The target is a bacterial PIN domain nuclease, or possibly one domain of it.

Target sequence: MYLIDTNVLSELVKKNPDPNFMAKLRTTPTDALFSASICIMELRYGALKRGNPADLWTKIEQQILPRIRILPFSYKEAMEAGNLIHYLYSIGQPIGIEDIMIASIALSNGLTVVSANTKHFSRVPGLKTENWFQ

The starting design is a 63-residue minibinder: MNEEELEAMRFFAEAILRSVRRSSGDSKERAKFRLEFGFNFFSSYGLFEEDPELKRKYEEALS

Folding the sequences together gives this model.
Amino acid sequence: MYLIDTNVLSELVKKNPDPNFMAKLRTTPTDALFSASICIMELRYGALKRGNPADLWTKIEQQILPRIRILPFSYKEAMEAGNLIHYLYSIGQPIGIEDIMIASIALSNGLTVVSANTKHFSRVPGLKTENWFQ
Amino acid sequence: MNEEELEAMRFFAEAILRSVRRSSGDSKERAKFRLEFGFNFFSSYGLFEEDPELKRKYEEALS
Repeated sequence: MYLIDTNVLSELVKKNPDPNFMAKLRTTPTDALFSASICIMELRYGALKRGNPADLWTKIEQQILPRIRILPFSYKEAMEAGNLIHYLYSIGQPIGIEDIMIASIALSNGLTVVSANTKHFSRVPGLKTENWFQ
Repeated sequence: MNEEELEAMRFFAEAILRSVRRSSGDSKERAKFRLEFGFNFFSSYGLFEEDPELKRKYEEALS
């Protein structure tokens, strides 16, 4: 069961997606793919800053959103996020707020985070990570 | 909220504020979206009733 971050979501709309990513995606059941509401917010914001945002968003709605389940950031995730921020600060290894929120959702739901950049996620105790681009 | 939950929620809310203060360029725009999310989220769970000074800091950062 996998949680896909914003950068990985954007790979799905590329003209020529990474072949290693696509090979892994083809062998992964569609009911095993999740993302986070904050990743959708980031993707929406990025689309609106482009010169032709409607075309990009139509592609996302037609090709990405039907294939994945979007998980909320709720009270339970906020508790996990607070605890995680406290811990990472205490060991001198802070990570960005978006990564904290993604990690909290993944931990709360027992998901493996799929990211092209696993460095920061590797600092999170108990979090499983995979890089499908390698 | 019990004391441990309040503390965790406060820690998260303060981290969002720090991210806005240290942001620049595209990072600052993302931090502002987190701030707006946080304001609504923490309002809905009653954090700002427990910590009115933190509410004031959020309102100042959003203005």

The site is mostly helical. On the target it includes Met41, Glu42, Tyr45 and Lys49, a stretch from Phe73 to His86, and Ile97, Glu98 and Met101. The binder meets it with two helices. All structures here, and all verdicts on whether binding rises or falls, come from computation rather than measurement. Each candidate is built from the best design so far, the incumbent, and compared with it.

Q: Ala8, in the binder's first helix, rests against target Met79 and Gly82. Does A8L damage binding?

A: It does; predicted binding suffers. The candidate has no reliable docked position, so no new contacts can be read. The larger side chain may be hard to accommodate in this starting design.

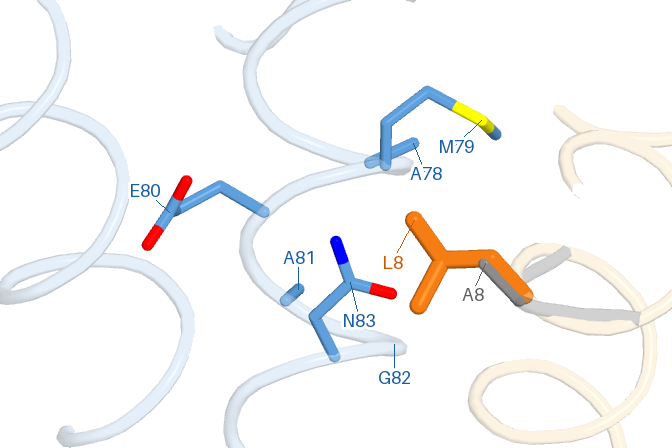
A8L laid onto the earlier design's pose near target Met79, Gly82 and Asn83, with the old side chain gray, the new one orange and target residues blue. In every panel, a dashed line is a polar contact in that particular model; a bond that most other predictions lack is treated as absent in the text.

Q: Binder Met1 touches target Tyr75, while binder Glu5 hydrogen-bonds to that tyrosine and lies against it and Met79. Is M1I with E5L a gain or a loss?

A: A predicted loss, with no dependable model of the complex. Leucine cannot make the glutamate's hydrogen bond, which may matter, but the two substitutions cannot be judged separately.

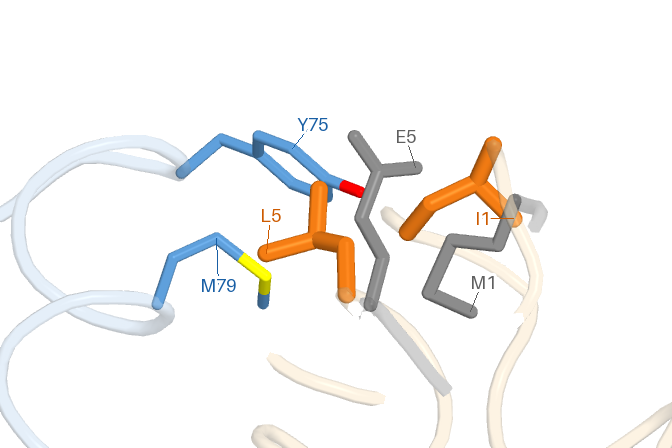
M1I and E5L laid onto the earlier design's pose beside target Tyr75 and Met79.

Q: Phe41, in the binder's second helix, covers target Phe73, Ser74 and Ala78. Is F41L likely to be harmful?

A: Yes, the prediction is for weaker binding, and the binder's placement becomes uncertain. Leucine is still hydrophobic, but it probably cannot replace the reach and flat face of the ring.

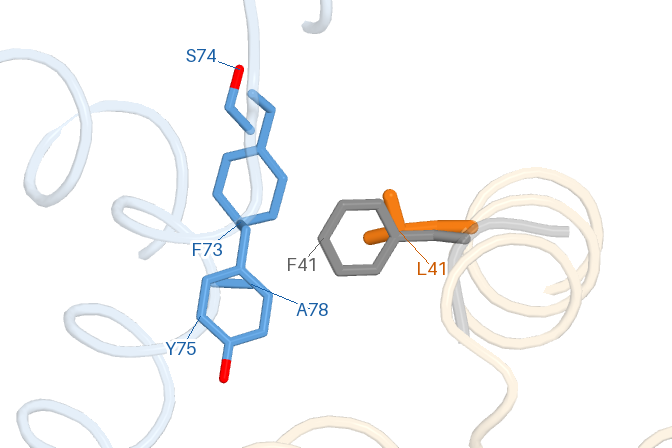
F41L with target Phe73, Ser74, Tyr75 and Ala78.

Q: Binder Ala15 sits against target Ile85. What does A15R do to affinity?

A: It lowers the predicted affinity, and no convincing pose emerges. A long, charged side chain is plausibly a poor match for a close, hydrophobic contact.

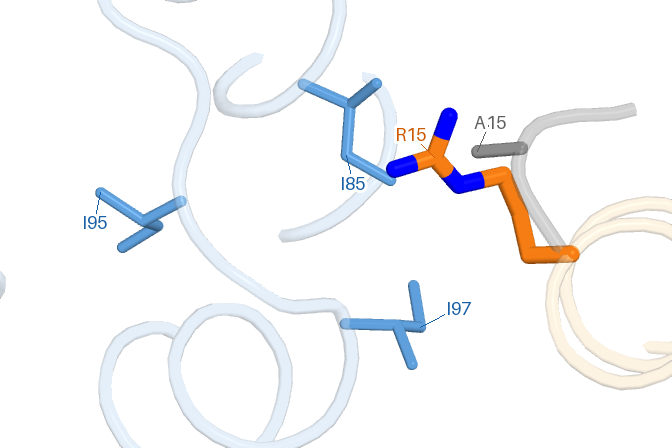
A15R with target Ile85, Ile95 and Ile97.

Q: Binder Phe12 nestles among target Phe73, Ala78, Ala81, Ile85 and Met101, and the binder's Tyr45 leans on target Tyr75. What is the net effect of F12R with Y45E?

A: A net loss in computed binding, without a trustworthy pose. Both substitutions trade a ring for a charge. Burying arginine in a hydrophobic hollow looks costly, though either change could be responsible.

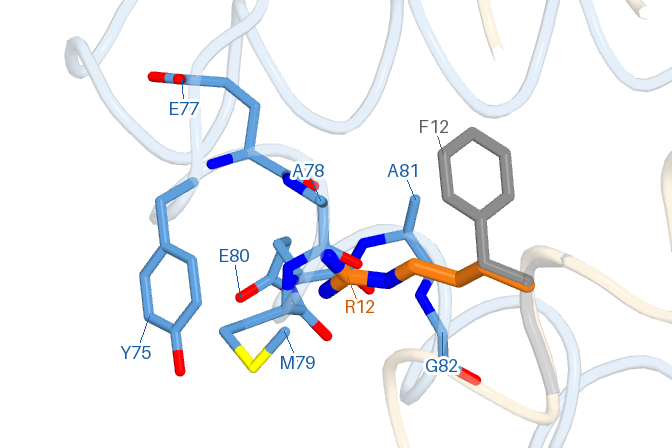
F12R laid onto the earlier design's pose near target Ala78, Ala81 and Gly82.

Q: Binder Phe11 touches target His86, and binder Phe33 touches the target's Tyr45. Is F11N with F33L likely to hurt the interaction?

A: No, it is predicted to help, and this candidate becomes the incumbent. Asn11 contacts target Gly82 instead of His86, while Leu33 keeps the contact with the tyrosine. Smaller side chains may let the helices settle more comfortably, but neither substitution can be credited alone.

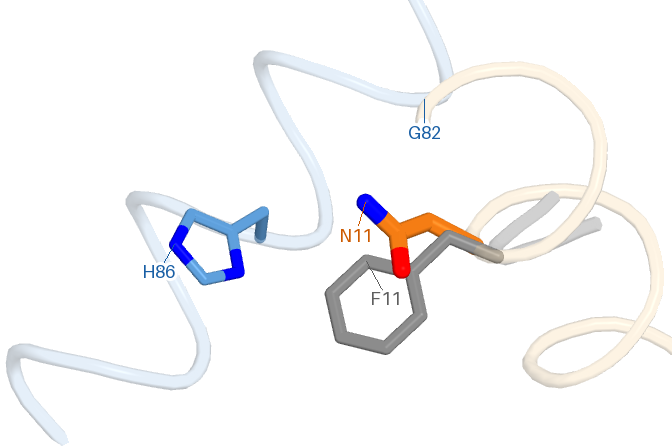
F11N with target Gly82 and His86.

Q: In the new incumbent, binder Ala8 still rests against target Met79 and Gly82. Does A8L damage binding here?

A: It doesn't; predicted binding improves, and Leu8 is carried forward with Asn11 and Leu33. The leucine keeps both contacts and reaches target Asn83. Elsewhere, binder Phe12 picks up target Ile97, and binder Arg34 forms a salt bridge with target Glu42.

The same substitution was unfavorable in the starting design, so its value depends on context. Position 11 is about one helical turn away, and removing its ring may have made room, although position 33 changed too.

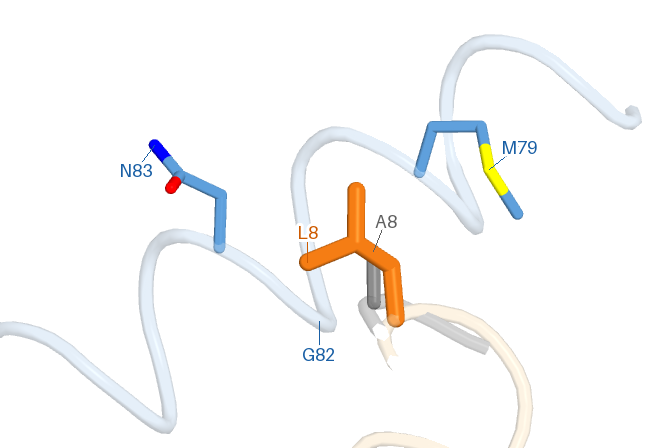
A8L with target Met79, Gly82 and Asn83.

Q: Binder Glu5 hydrogen-bonds to target Tyr75 and touches it and Met79. Binder Glu29, in the starting model, hydrogen-bonds to the target's Tyr45 and pairs with Lys49. Is E5F with E29M a gain or a loss?

A: A large predicted loss, leaving no reliable pose. Neither replacement can reproduce a glutamate's polar interactions, a plausible cause, but how the cost divides between them is unknown.

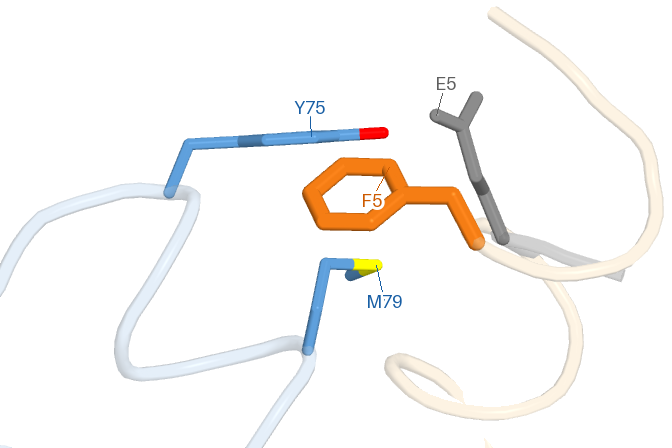
E5F laid onto the earlier design's pose beside target Tyr75 and Met79.

Q: Binder Met9 fits against target Tyr75, Ala78 and Met79. Is M9F likely to be harmful?

A: Yes, likely harmful, according to the prediction. Phenylalanine touches the same residues, but binder Glu5 no longer packs against target Tyr75, and binder Asn11 loses target Gly82. The rigid ring may nudge the first helix out of place where flexible methionine adapts.

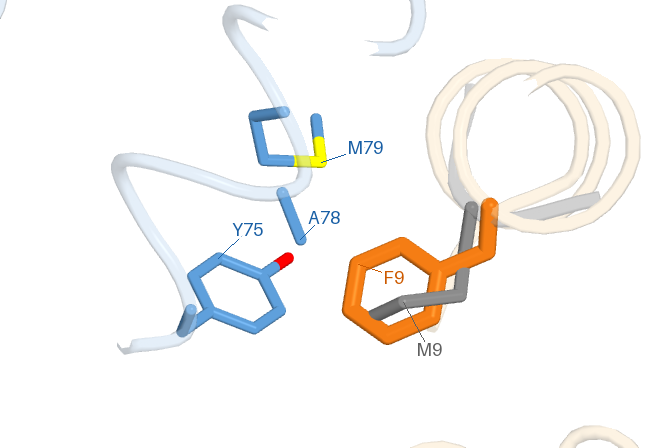
M9F with target Tyr75, Ala78 and Met79.

Q: Binder Met1 touches target Tyr75, and binder Leu33 now lies against the target's Met41 and Tyr45. What does M1Q with L33W do to affinity?

A: It sharply lowers the predicted affinity. Gln1 only grazes Tyr75, Trp33 keeps the leucine's partners, and binder Arg34 gains packing against target Glu98. Weaker contact at the binder's tip or excess bulk at position 33 could contribute, but the contacts hardly explain so large a drop.

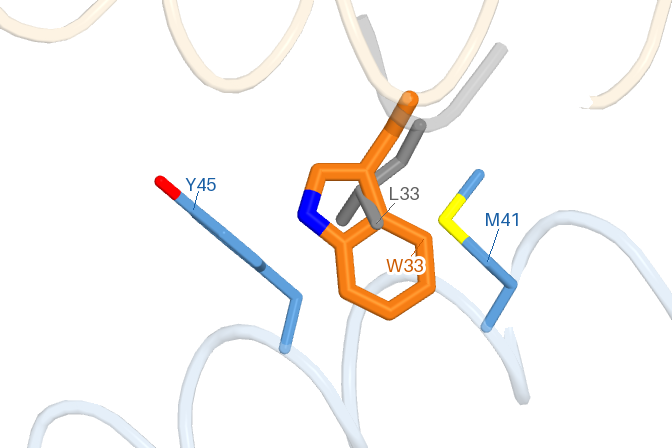
L33W with the target's Met41 and Tyr45.

Q: Binder Phe12 is surrounded by target Phe73, Ala78, Ala81, Ile85, Ile97 and Met101. What is the net effect of F12Y?

A: A heavy loss in computed binding, with no credible docked position. Tyrosine adds only a hydroxyl group, which suggests that this hollow lacks either room or a hydrogen-bonding partner for it. That reading also fits the earlier candidate with arginine here.

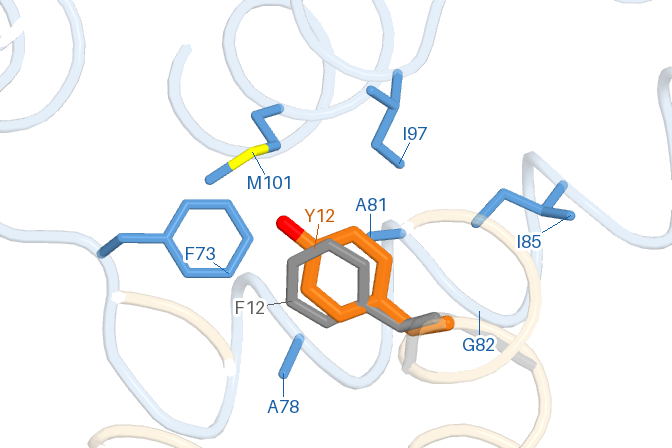
F12Y laid onto the earlier design's pose among target Phe73, Ala78, Ala81, Ile85, Ile97 and Met101.

Q: Binder Leu8 contacts target Met79, Gly82 and Asn83, and binder Leu33 contacts the target's Met41 and Tyr45. Is L8I with L33I likely to hurt the interaction?

A: Yes, it is expected to hurt badly. Ile8 loses Asn83, and the packing of binder Glu5 on target Tyr75 and of binder Asn11 on target Gly82 disappears. Ile33 adds target Glu42, and binder Phe37 adds target Met41. Isoleucine branches closer to the backbone than leucine and suits helices less well, so the fit may shift, though either position could be the cause.

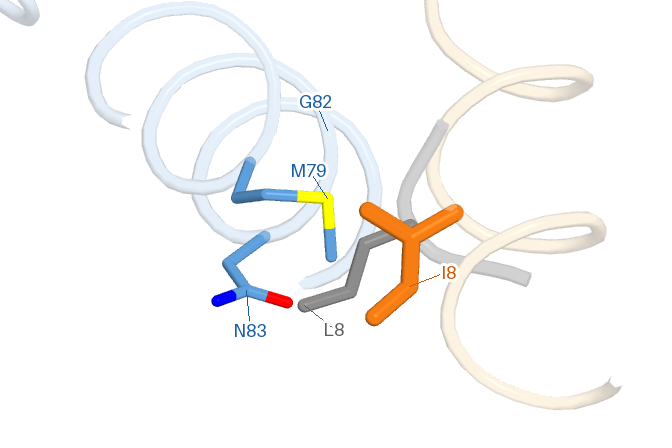
L8I with target Met79, Gly82 and Asn83.

Q: Ser19, in the binder's first helix, touches target Ile97. Does S19A damage binding?

A: It does; predicted binding suffers greatly. Ala19 scarcely reaches Ile97, while binder Arg34 gains packing against target Glu98. The serine's hydroxyl may help hold the local structure, but these small contact changes do not account for the size of the loss.

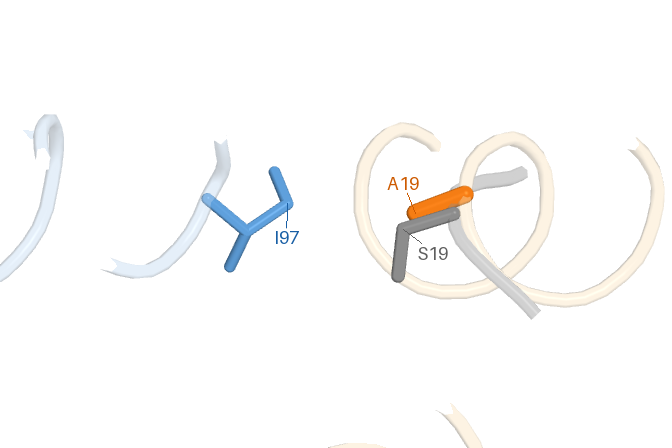
S19A with target Ile97.

Q: Binder Ala15 still sits against target Ile85. Is A15F a gain or a loss?

A: A large loss in the prediction, and the pose becomes unreliable. Both charged arginine and hydrophobic phenylalanine fare poorly here, so the likelier problem is size: there seems to be room only for a small side chain.

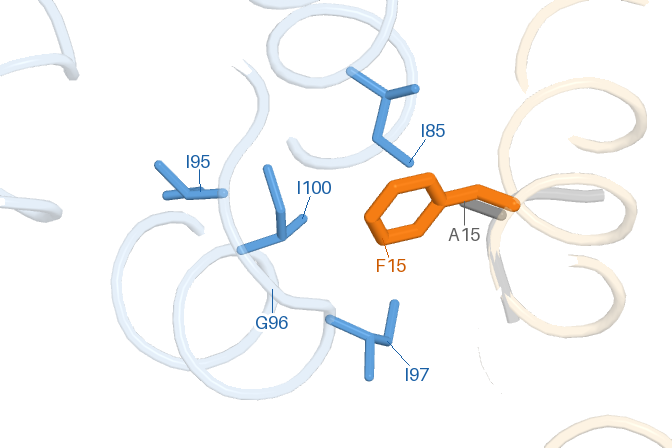
A15F with target Ile85, Ile95, Ile97 and Ile100.

Q: Binder Met9 lies against target Tyr75, Ala78 and Met79, and binder Leu33 against the target's Met41 and Tyr45. Is M9Q with L33A likely to be harmful?

A: Yes, it is predicted to be very harmful, and no dependable complex results. Glutamine brings a polar group to a largely hydrophobic patch, and alanine removes most of the leucine's surface. Either could weaken the packing.

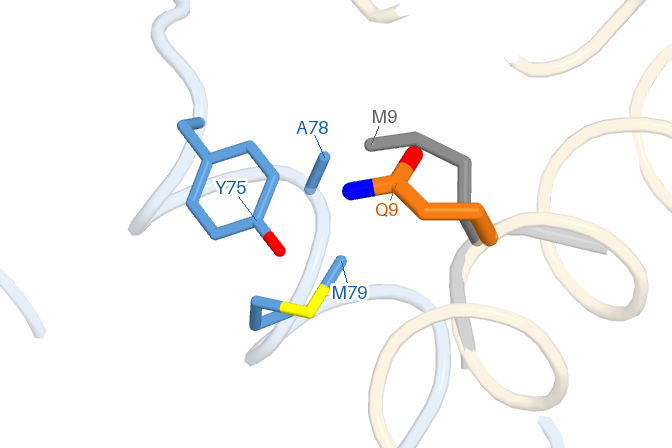
M9Q laid onto the earlier design's pose near target Tyr75, Ala78 and Met79.

Q: Binder Glu5 hydrogen-bonds to target Tyr75 and packs against it and Met79. What does E5S do to affinity?

A: It greatly lowers the computed affinity. Serine keeps a hydrogen bond to Tyr75 but gives up the packing, while binder Met1 loses target Tyr75 and binder Asn11 loses target Gly82. The hydrogen bond alone appears insufficient. Together with the leucine and phenylalanine candidates, this suggests that position 5 benefits from both length and a polar tip.

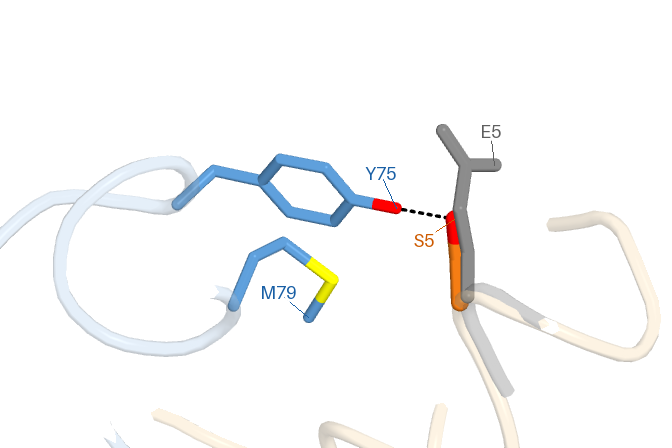
E5S with target Tyr75 and Met79.

Q: Binder Asn11 touches target Gly82. What is the net effect of N11Y?

A: A steep net loss in predicted binding, with no secure placement on the target. A large ring here may crowd the interface, particularly with Leu8 nearby on the binder. This agrees with the earlier result for A8L while Phe11 was present.

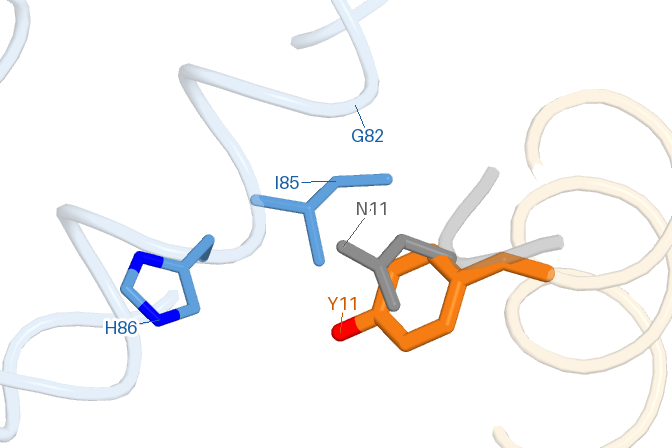
N11Y with target Gly82, Ile85 and His86.

Q: Arg34, in the binder's second helix, forms salt bridges with target Glu42 and Glu98 and touches Ile97. Is R34F likely to hurt the interaction?

A: No, it is predicted to help, and this candidate becomes the incumbent. Phe34 packs against target Met41, Glu42, Ile97, Glu98 and Met101, and binder Arg30 gains a salt bridge with Glu98. The ring probably fills a partly hydrophobic recess better than arginine does, while Arg30 takes over the pairing of charges.

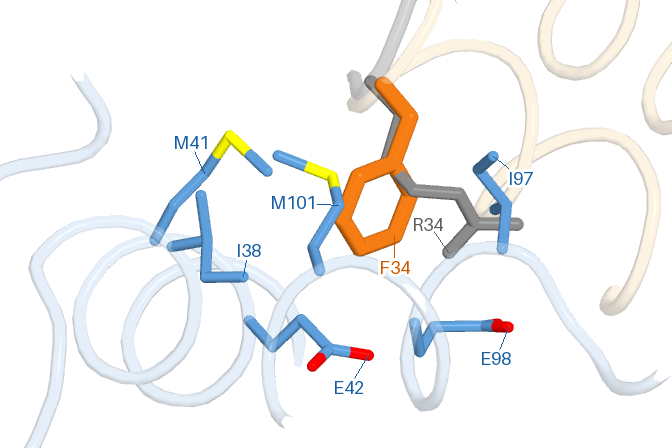
R34F with target Ile38, Met41, Glu42, Ile97, Glu98 and Met101.

The best design overall carries A8L, F11N, F33L and R34F. It is predicted to bind far better than the starting design, and its interface is modelled with confidence.

Final sequence: MNEEELELMRNFAEAILRSVRRSSGDSKERAKLFLEFGFNFFSSYGLFEEDPELKRKYEEALS

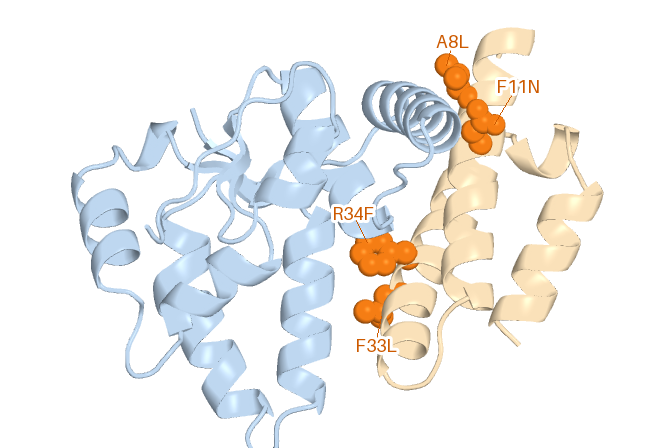
The whole final complex, with the target pale blue, the binder pale orange and the side chains that differ from the start as orange spheres.

Against this target, the predictions favor a hydrophobic center built from phenylalanines. Binder Phe12 fills the hollow lined by target Phe73, Ala78, Ala81, Ile85 and Met101. Binder Phe41 covers target Phe73, Ser74 and Ala78, and binder Phe34 reaches target Met41, Ile97 and Met101. Binder Phe37 also contacts this surface, although it is never varied.

Around that center, the predictions favor carefully sized side chains on the binder: flexible methionine at 9, alanine at 15, and leucine at 8 when Asn11 and Leu33 are present. Leucine at 33 fares best among the candidates, but that position never changes alone. Ser19 is worth keeping, for reasons that remain unclear.

At the rim, the favored design keeps polar partners. Binder Glu5 both hydrogen-bonds to and packs against target Tyr75, binder Glu29 bonds to the target's Tyr45, and binder Asp26 pairs with target Lys49. Binder Arg30 serves target Glu42 and Glu98.

The predictions argue against a polar group at binder position 12, bulk at 11 or 15, a rigid ring at 9, and shorter side chains at 5 or 41. They also favor judging each substitution in its surroundings: a salt bridge can be worth trading for better packing, and a side chain that is unfavorable in one design can be favorable in another.